# Mutating an antibody Fv against a bacterial FCP1 homology domain-containing protein

The target was a bacterial FCP1 homology domain-containing protein.

Target sequence: MIYLLDLNYTLVDKEKDAPRIRPMELQIELETYRQWLIDMLKGKYVILTTARMQKYEIFTLNRIYTKTNWLPNESFFSIFRHLPHIKKEWILKWRIFPKHGNNPEQFFAIESNPQTRAMYAKYGIKSAPAIDDFGNRISI

Starting Fv, numbered sequentially along each chain: VH: QVQLVQSGGGLVKPGGSLRLSCAASGFTLDNSLVSWIRQAPGKGLEWVSDIEGREGEEEYADFVKGRLTISRDNVKNSMYLHMNSLRVEDTAVYYCARLYDKEQVWGQGTLVTVSA VL: EIVMTQSPGTLSLSPGETATLSCRASQMIEPVFIAWYQQRRGQAPRLLIYGGSKRLTDTPDRFRGSGSGTDFILTISRLEPEDFAVYYCQYNGDDDSTFGQGTKLEIK

The two are predicted to dock like this:
Amino acid sequence: MIYLLDLNYTLVDKEKDAPRIRPMELQIELETYRQWLIDMLKGKYVILTTARMQKYEIFTLNRIYTKTNWLPNESFFSIFRHLPHIKKEWILKWRIFPKHGNNPEQFFAIESNPQTRAMYAKYGIKSAPAIDDFGNRISI
Amino acid sequence: QVQLVQSGGGLVKPGGSLRLSCAASGFTLDNSLVSWIRQAPGKGLEWVSDIEGREGEEEYADFVKGRLTISRDNVKNSMYLHMNSLRVEDTAVYYCARLYDKEQVWGQGTLVTVSA
Amino acid sequence: EIVMTQSPGTLSLSPGETATLSCRASQMIEPVFIAWYQQRRGQAPRLLIYGGSKRLTDTPDRFRGSGSGTDFILTISRLEPEDFAVYYCQYNGDDDSTFGQGTKLEIK
């Protein structure tokens, strides 16, 4: 199983109404991560798939590693500006499928954005948020 | 009934400041990509800035960095373009535009004139 | 910075004809970065195509984007009177965006 892991509101432990911190590098320095989710994903194949722009990739990955001593097996950050689900669809079609094949049964997406989950469903990929509407943690 | 209504333009001297407003109705800015695009009289289009309201970052054209900033007010469902240290070459009609999925909405445009 | 150069500057055609509008990038870029805009006289711009070839809902299927490398094309088949306008290509990258200078499509 290959896990497609979302960054914002999934791996990053922040509330949807949290204020944005600028410059973006300062926000990345202050981010914290859901350690329970990382613990659950240890030993699994994880592809970080994010709408965060690629210029922040090195800062982001360094911060994840520094805080958690963990990294995903692969990461794909977004290279153009659009809505998150459009950017992630592009990553799926032009980065993930060419490398891993397009059989949907091999993927499971952990994704906070309902529009991105609908996009994954279009390709037959099952998905769920890390924390459901009732506050329950995902179990894989 | 999706709308973007712009306000806040006008005449200002070089070095001056203005705030352009873009008020949304029929949708929330937190689900949208909103862009500022300008057009000097008789000239082509120039991208100024955009912001994606959920996961994205705001970005600025190099020629405006340090002088223009974008902000939003979720209570008023409005976006603002804060313009400082204005120059004559900033004279343009400023448009705000919204993308959601495959739909688009444009504001009516706001003229900013920078003249000595 | 990526510079987008459009040609021709002006294209004069009649309704029913096919327009071919060219946009050249200053370096090789993937089609995903390319968007096309229409602007009719006295109106706000309108996005037609993003991601190289993807039409918005309100974009007629006679508008087609194509190209790769440095060369990108907007093709407008079966020109309608409302299609006579200025067209801009746009590079839409991760940290900047630039428009071409425009191609005016006018009635012959």
């Amino acid at each position: 199983m290959i896990y497609l892991l979302d960054l914002n509101y999934t791996l990053v432990d922040k509330e949807k109404d949290a204020p944005r911190i600028r410059p973006m590098e300062l926000q990345i320095e202050l981010e914290t991560y859901r350690q329970w989710l990382i613990d659950m994903l240890k030993g699994k194949y994880v592809i970080l798939t994010t709408a965060r722009m690629q210029k922040y990739e090195i800062f982001t990955l360094n911060r994840i590693y520094t805080k958690t001593n963990w990294l995903p097996n692969e990461s794909f950050f977004s290279i153009f500006r659009h809505l998150p689900h459009i950017k992630k669809e592009w990553i799926l079609k032009w980065r993930i499928f060419p490398k891993h094949g397009n059989n949907p049964e091999q993927f499971f997406a952990i994704e906070s954005n309902p529009q991105t989950r609908a996009m994954y469903a279009k390709y037959g990929i099952k998905s769920a948020p890390a924390i459901d509407d009732f506050g329950n943690r995902i179990s894989i | 009934q999706v709308q973007l209504v712009q306000s806040g333009g006008g005449l200002v001297k070089p070095g001056g400041s203005l705030r352009l407003s873009c008020a949304a109705s029929g949708f929330t800015l937190d689900n949208s990509l909103v862009s500022w695009i300008r057009q000097a009289p008789g000239k082509g289009l120039e991208w100024v800035s955009d912001i994606e309201g959920r996961e994205g970052e705001e970005e600025y054209a190099d020629f405006v960095k340090g002088r223009l900033t974008i902000s939003r007010d979720n209570v008023k469902n409005s976006m603002y373009l804060h313009m400082n240290s204005l120059r004559v070459e900033d004279t343009a009609v400023y448009y705000c535009a919204r993308l959601y999925d495959k739909e688009q909405v444009w504001g009516q445009g706001t003229l900013v004139t920078v003249s000595a | 910075e990526i510079v987008m150069t459009q040609s021709p500057g002006t294209l004069s055609l009649s309704p029913g004809e096919t327009a071919t509008l060219s946009c050249r990038a200053s370096q090789m870029i993937e089609p995903v970065f390319i968007a096309w805009y229409q602007q009719r006289r006295g109106q706000a711009p309108r996005l037609l195509i993003y991601g190289g070839s993807k039409r918005l809902t309100d974009t007629p299927d006679r508008f087609r984007g194509s190209g790769s490398g440095t060369d990108f094309i907007l093709t407008i088949s079966r020109l309608e009177p409302e299609d006579f306008a200025v067209y801009y290509c746009q590079y839409n990258g991760d940290d900047d965006s630039t428009f071409g200078q425009g191609t005016k499509l006018e009635i012959k």

All complexes were modelled, so both structures and binding outcomes are predictions, not measurements.

## VH Leu33Val

With VH Leu33Val in place, the target was predicted to be engaged worse than by the starting design, which remained the reference. In CDR-H1, leucine had rested against target His82. The shorter valine touched both His82 and Leu83, but VH Glu55 lost contact with target Ala51, so the cost may have been indirect.

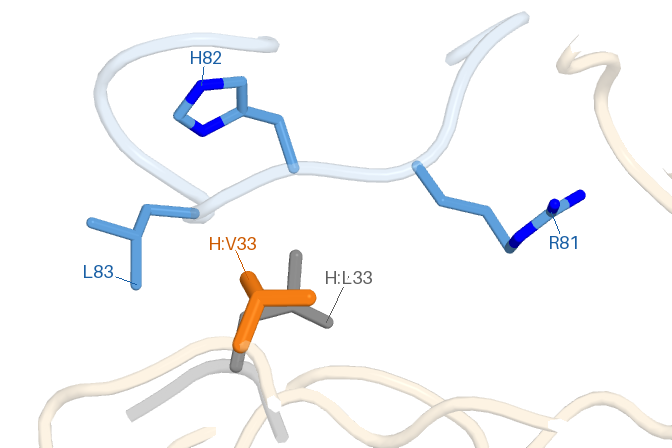
VH Leu33Val, with the old side chain gray, the new one orange, and target Arg81, His82 and Leu83 blue. Dashes in these pictures mark polar contacts in a single prediction; the text goes by what most predictions agree on, which may be fewer bonds.

## VH Tyr100Leu, VH Asp101Thr and VL Asp95Trp

Next to the reference, this CDR3 variant was predicted to bind far worse. VH Leu100 lay against target His82 where tyrosine had grazed Leu83, VH Thr101 brushed Leu83, and VL Trp95 leaned on target Lys55. However, VH Arg54 lost its hydrogen bond to target Ser112, and VH Lys65 approached the like-charged Lys55. No single mutation could be blamed.

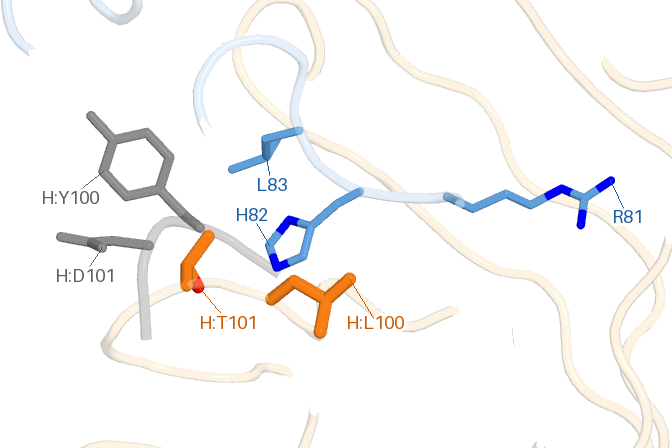
VH Tyr100Leu and Asp101Thr near target Arg81, His82 and Leu83, with the old binder laid onto the new pose.

## VH Leu99Thr and VL Val32Leu

On this prediction, the pair weakened binding. In CDR-L1, leucine covered target Phe80 and Trp90 as valine had, while VH Thr99 gained only glancing contact with target His82 and Leu83. VH Glu57 lost its hydrogen bond to the backbone of target Met53, a possible reason for the drop.

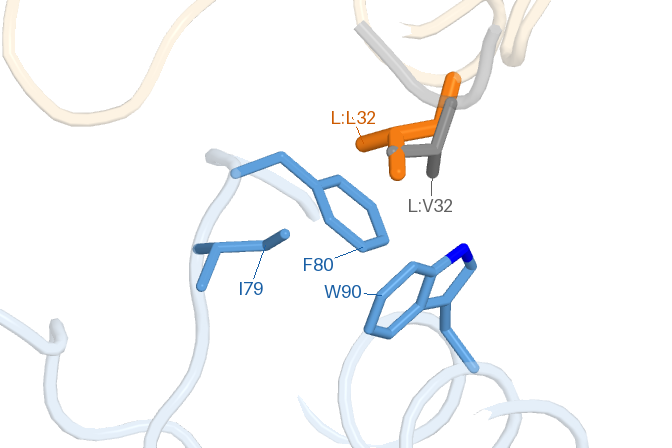
VL Val32Leu beside target Ile79, Phe80 and Trp90.

## VH Arg54Tyr

With VH Arg54Tyr in place, modelled binding improved, and the variant became the reference. The CDR-H2 arginine had contacted target Asn113 and hydrogen-bonded to Tyr9 and the Ser112 backbone. Tyrosine kept those interactions, packed against Tyr9 and Lys16, and added hydrogen bonds to the Ser112 side chain and Asn113 backbone. A ring tipped with a hydroxyl probably suited these loops by offering both packing surface and a polar partner. Elsewhere, VH Asp101 gained a hydrogen bond to target His85.

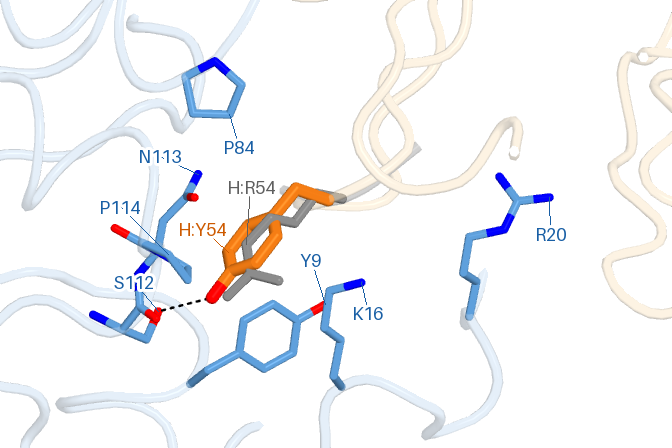
VH Arg54Tyr among target Tyr9, Lys16, Ser112 and Asn113.

## VH Leu99Ile and VL Asp95Asn

Next to the reference, this variant was predicted to bind about equally well and was not kept. VH Ile99 gave up faint contacts with target His82 and Leu83. VL Asn95 sat against target Lys55 just as aspartate had, suggesting that a negative charge was not essential there.

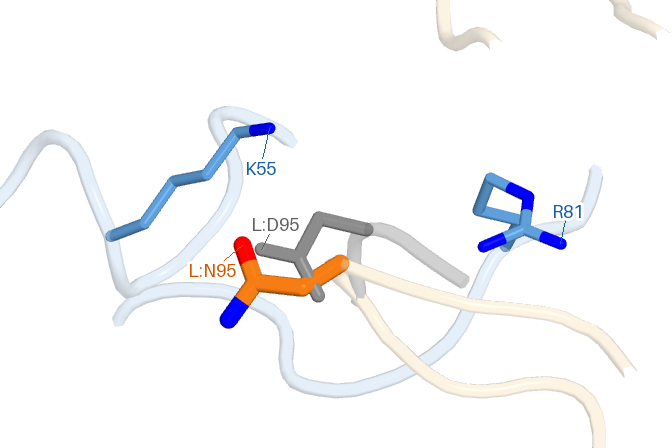
VL Asp95Asn near target Lys55 and Arg81.

## VL Asp94Leu

On this prediction, VL Asp94Leu made binding weaker. The CDR-L3 residue traded contact with target Met53 for Ile79, and VH Asp101 lost its bond to target His85. Pairing two hydrophobic side chains apparently did not repay those losses.

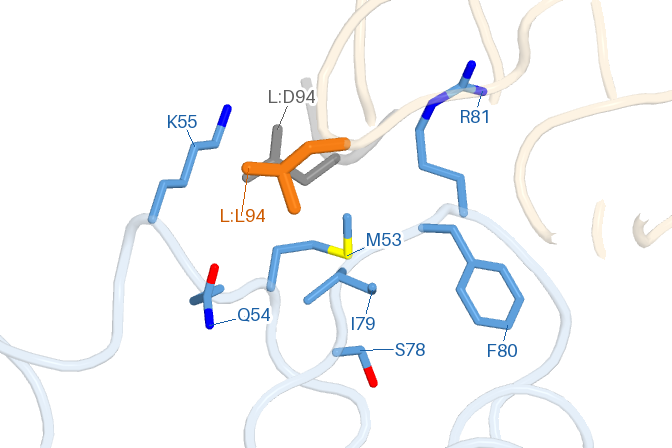
VL Asp94Leu with target Met53, Gln54, Lys55 and Ile79.

## VH Asp50Trp and VH Glu52Leu

With these CDR-H2 mutations in place, predicted engagement was far worse than the reference's. VH Leu52 retained glutamate's contact with target Pro84. VH Trp50 could lie against target Arg81 but could not replace aspartate's salt bridge to it. That lost charge pair was the likeliest cause, although neither mutation was tested alone.

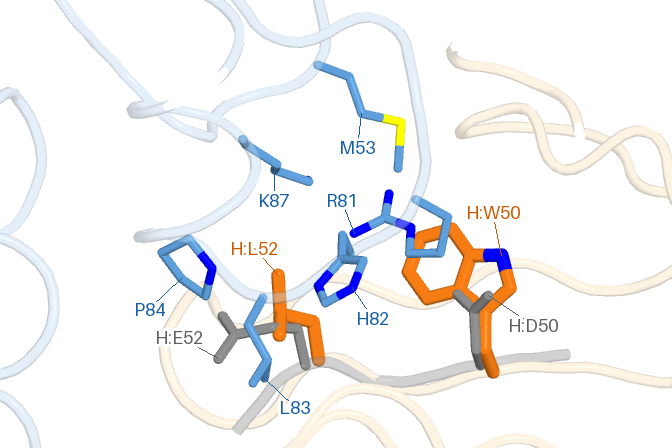
VH Asp50Trp and Glu52Leu near target Arg81, Pro84 and Lys87.

## VH Tyr54Asp, VH Glu57Asn and VL Val32Thr

Next to the reference, this variant was expected to bind far worse. It could not be placed reliably on the target, so its contacts were unknown. The mutations removed the ring beside target Tyr9 and Asn113, neutralized a loosely contacting glutamate, and made the residue facing target Phe80 and Trp90 more polar.

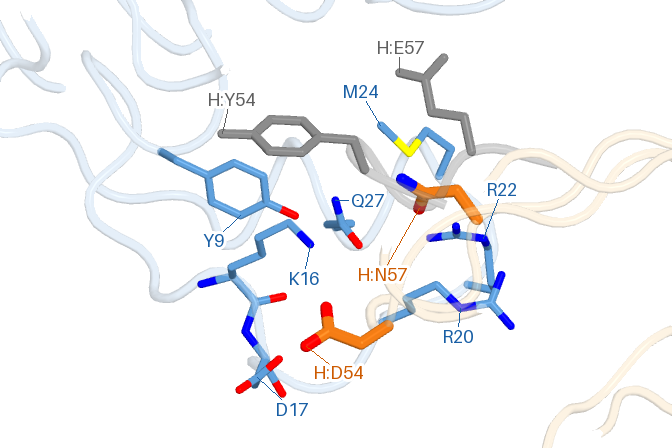
VH Tyr54Asp and Glu57Asn laid onto the reference pose, near target Tyr9, Lys16, Arg20 and Arg22.

## VH Leu33Val alongside VH Tyr54

On this prediction, VH Leu33Val made binding far weaker than the reference's. Both side chains touched target His82 and Leu83, so local contacts did not explain it. Farther away, VH Tyr54 and VH Asp101 lost hydrogen bonds to target Asn113 and His85, and VL Glu30 lost its salt bridge to target Arg95. Leucine may have helped seat the whole Fv.

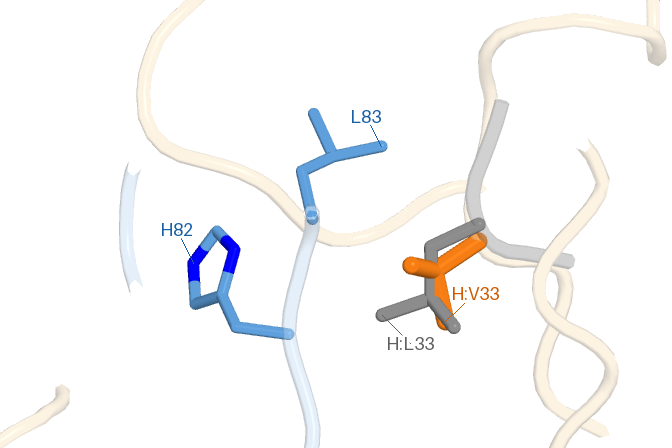
VH Leu33Val against target His82 and Leu83.

## VH Tyr54Gly and VL Tyr50Phe

With this pair in place, the target was engaged far worse in the model. Glycine bonded through its backbone to target Tyr9 and Arg20, but all the ring's packing and its bonds to Ser112 and Asn113 vanished, probably the main cost. In the framework, VL Phe50 kept contact with target His82 but not Ile86.

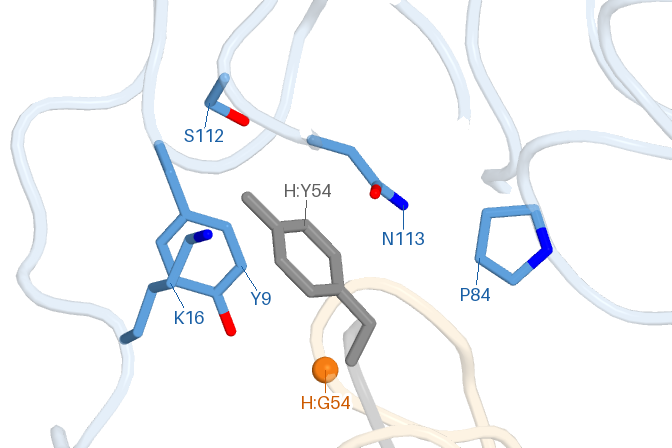
VH Tyr54Gly among target Tyr9, Lys16, Ser112 and Asn113.

## VH Asn31Asp and VH Asp101Arg

Next to the reference, this variant was predicted to bind worse. VH Asp31 in CDR-H1 lost asparagine's hydrogen bond to target Lys16 despite its complementary charge. VH Arg101 lay against target Leu83 instead of bonding to His85, and VH Tyr54 also lost some hydrogen bonding.

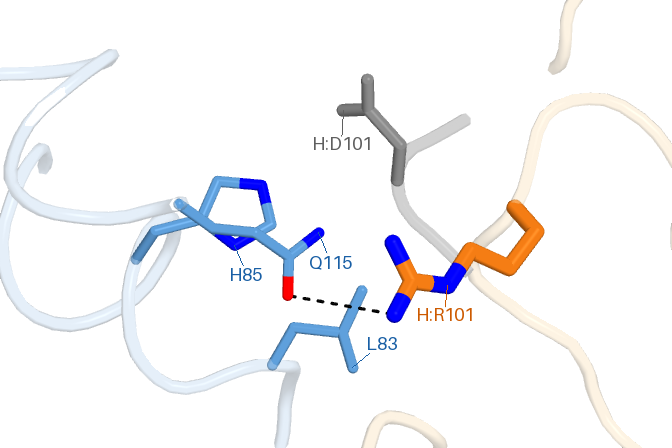
VH Asp101Arg near target Leu83, His85 and Gln115.

## VL Gly93Ser and VL Asp96Thr

On this prediction, the CDR-L3 pair left binding about the same, and the reference stood. Both positions still bonded to target Arg81 through their backbones, which may explain the tolerance. VL Ser93 added a bond to the Arg81 backbone, while VH Asp101 lost its bond to target His85.

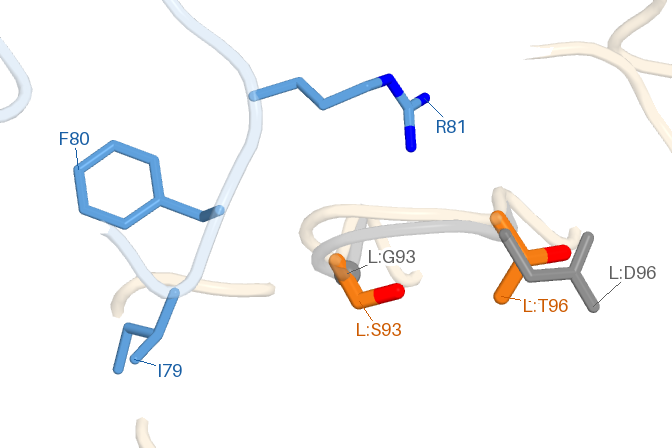
VL Gly93Ser and Asp96Thr beside target Ile79, Phe80 and Arg81.

## VL Phe33Val and VL Asp96Gly

With these mutations in place, predicted engagement was better, and both were carried forward. VL Val33 in CDR-L1 only skimmed target Ile79 and Phe80, where phenylalanine had packed, and VL Gly96 lost the backbone bond to target Arg81. Meanwhile, VH Asp50 and VH Glu52 gained packing against target Arg81 and Leu83. Trimming VL perhaps let VH settle better, though the contacts gave no clear explanation.

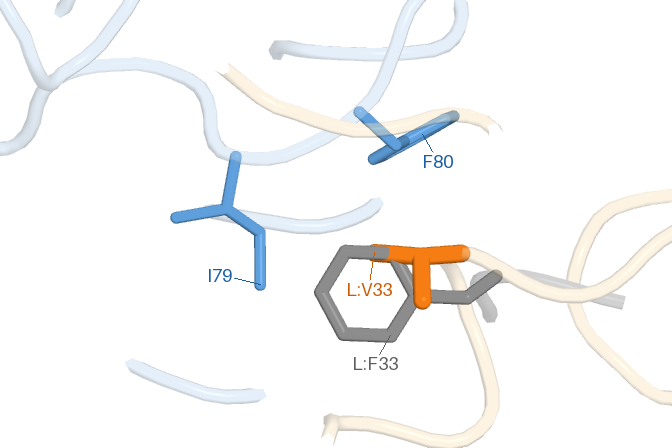
VL Phe33Val beside target Ile79 and Phe80.

## VH Ile51Val, VH Leu99Asp and VL Tyr50Phe

Next to the reference, this variant was predicted to bind better, and it became the new reference. Little changed locally: VH Val51 still grazed target Arg20, VH Asp99 eased away from target His82, and VL Phe50 stayed against that histidine. The gain may have come through VH Glu57, which formed a salt bridge with target Lys87 and a hydrogen bond to the Met53 backbone.

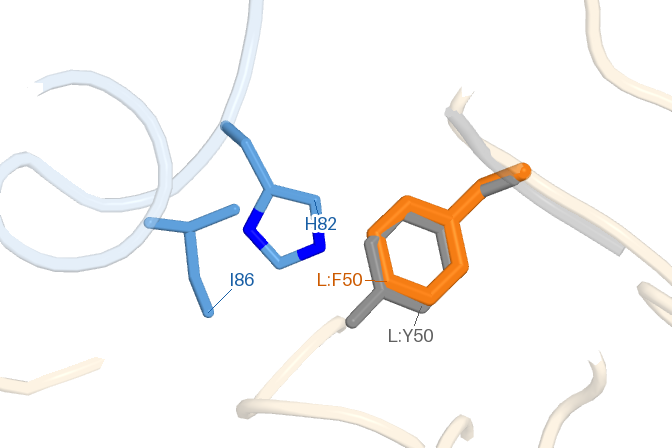
VL Tyr50Phe near target His82 and Ile86.

## VL Phe50Tyr and VL Leu56Ala

On this prediction, the pair made binding weaker. The restored tyrosine lost steady contact with target His82, as did VH Leu33, and VH Tyr54 lost bonds to target Tyr9 and Ser112. VL position 56 in CDR-L2 had no lasting target contact either way, which pointed toward the added hydroxyl without excluding an indirect effect of alanine.

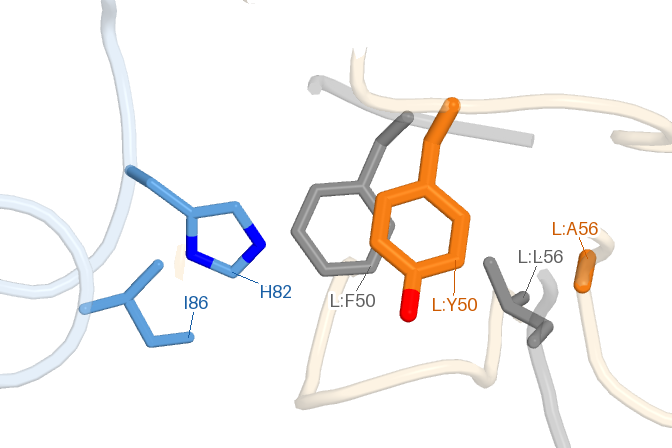
VL Phe50Tyr and Leu56Ala with target His82 and Ile86.

## VH Asp99Leu

With VH Asp99Leu in place, computed binding was worse than the reference's. This lone reversion showed that aspartate was preferred here, although neither residue did more than brush the target. Aspartate may have supported the surrounding loops, since with leucine VH Glu57, Glu58 and Tyr100 lost polar links to target Met53, Arg22 and Gln115, respectively.

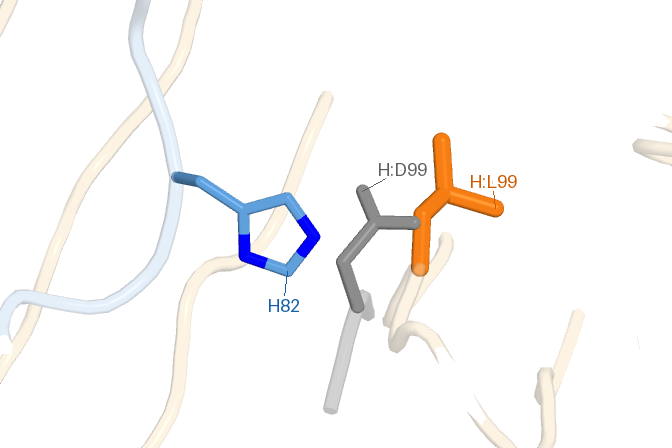
VH Asp99Leu near target His82.

## VH Asp30Trp and VH Asp50Tyr

Next to the reference, this variant was predicted to bind far worse. VH position 30 in CDR-H1 made no stable target contact before or after. VH Tyr50 touched target Arg81 without the salt bridge, and CDR-H3 lost hydrogen bonds to target His85 and Gln115. As with tryptophan earlier, a ring seemed a poor substitute for the carboxylate.

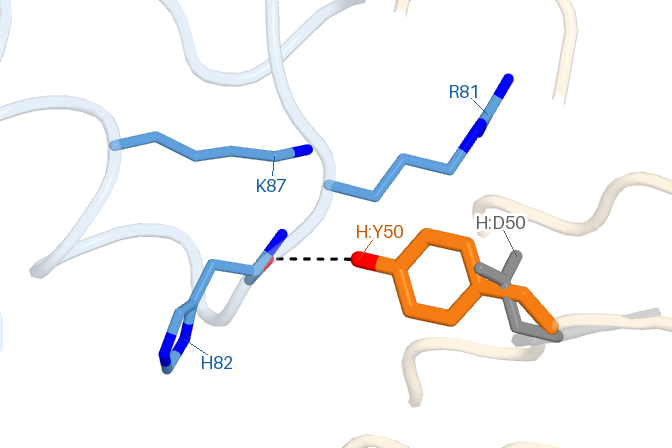
VH Asp50Tyr near target Arg81, His82 and Lys87.

## The final design and what this target wants

The best design carried VH Ile51Val, Arg54Tyr and Leu99Asp with VL Phe33Val, Tyr50Phe and Asp96Gly. It had a confidently modelled interface and was predicted to bind far better than the start.

Final sequence: VH: QVQLVQSGGGLVKPGGSLRLSCAASGFTLDNSLVSWIRQAPGKGLEWVSDVEGYEGEEEYADFVKGRLTISRDNVKNSMYLHMNSLRVEDTAVYYCARDYDKEQVWGQGTLVTVSA VL: EIVMTQSPGTLSLSPGETATLSCRASQMIEPVVIAWYQQRRGQAPRLLIFGGSKRLTDTPDRFRGSGSGTDFILTISRLEPEDFAVYYCQYNGDDGSTFGQGTKLEIK

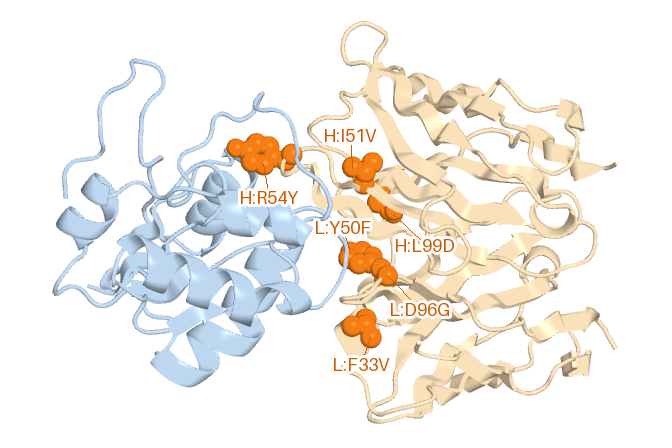
The final complex, with the target pale blue, the binder pale orange and the mutated side chains as orange spheres.

The predictions favored an interface built around CDR-H2, with tyrosine at VH 54 against target Tyr9, Lys16, Ser112 and Asn113, and aspartate at VH 50 paired with target Arg81. Acidic VH Glu57, Glu58 and Glu59 met target Lys87, Arg20, Arg22 and Lys55, while VH Tyr100 and Asp101 bonded to target Gln115 and His85.

Around target His82, the models preferred leucine at VH 33 and aspartate over leucine at VH 99. They also favored phenylalanine at VL 50, valine at VL 32 and small residues at VL 33 and 96, although those positions were tested only in combinations.

They argued against valine at VH 33, leucine at VL 94 and, again from combinations, removing the ring at VH 54 or putting an aromatic at VH 50. Added bulk generally fared poorly when it came at the expense of a salt bridge or hydrogen bond.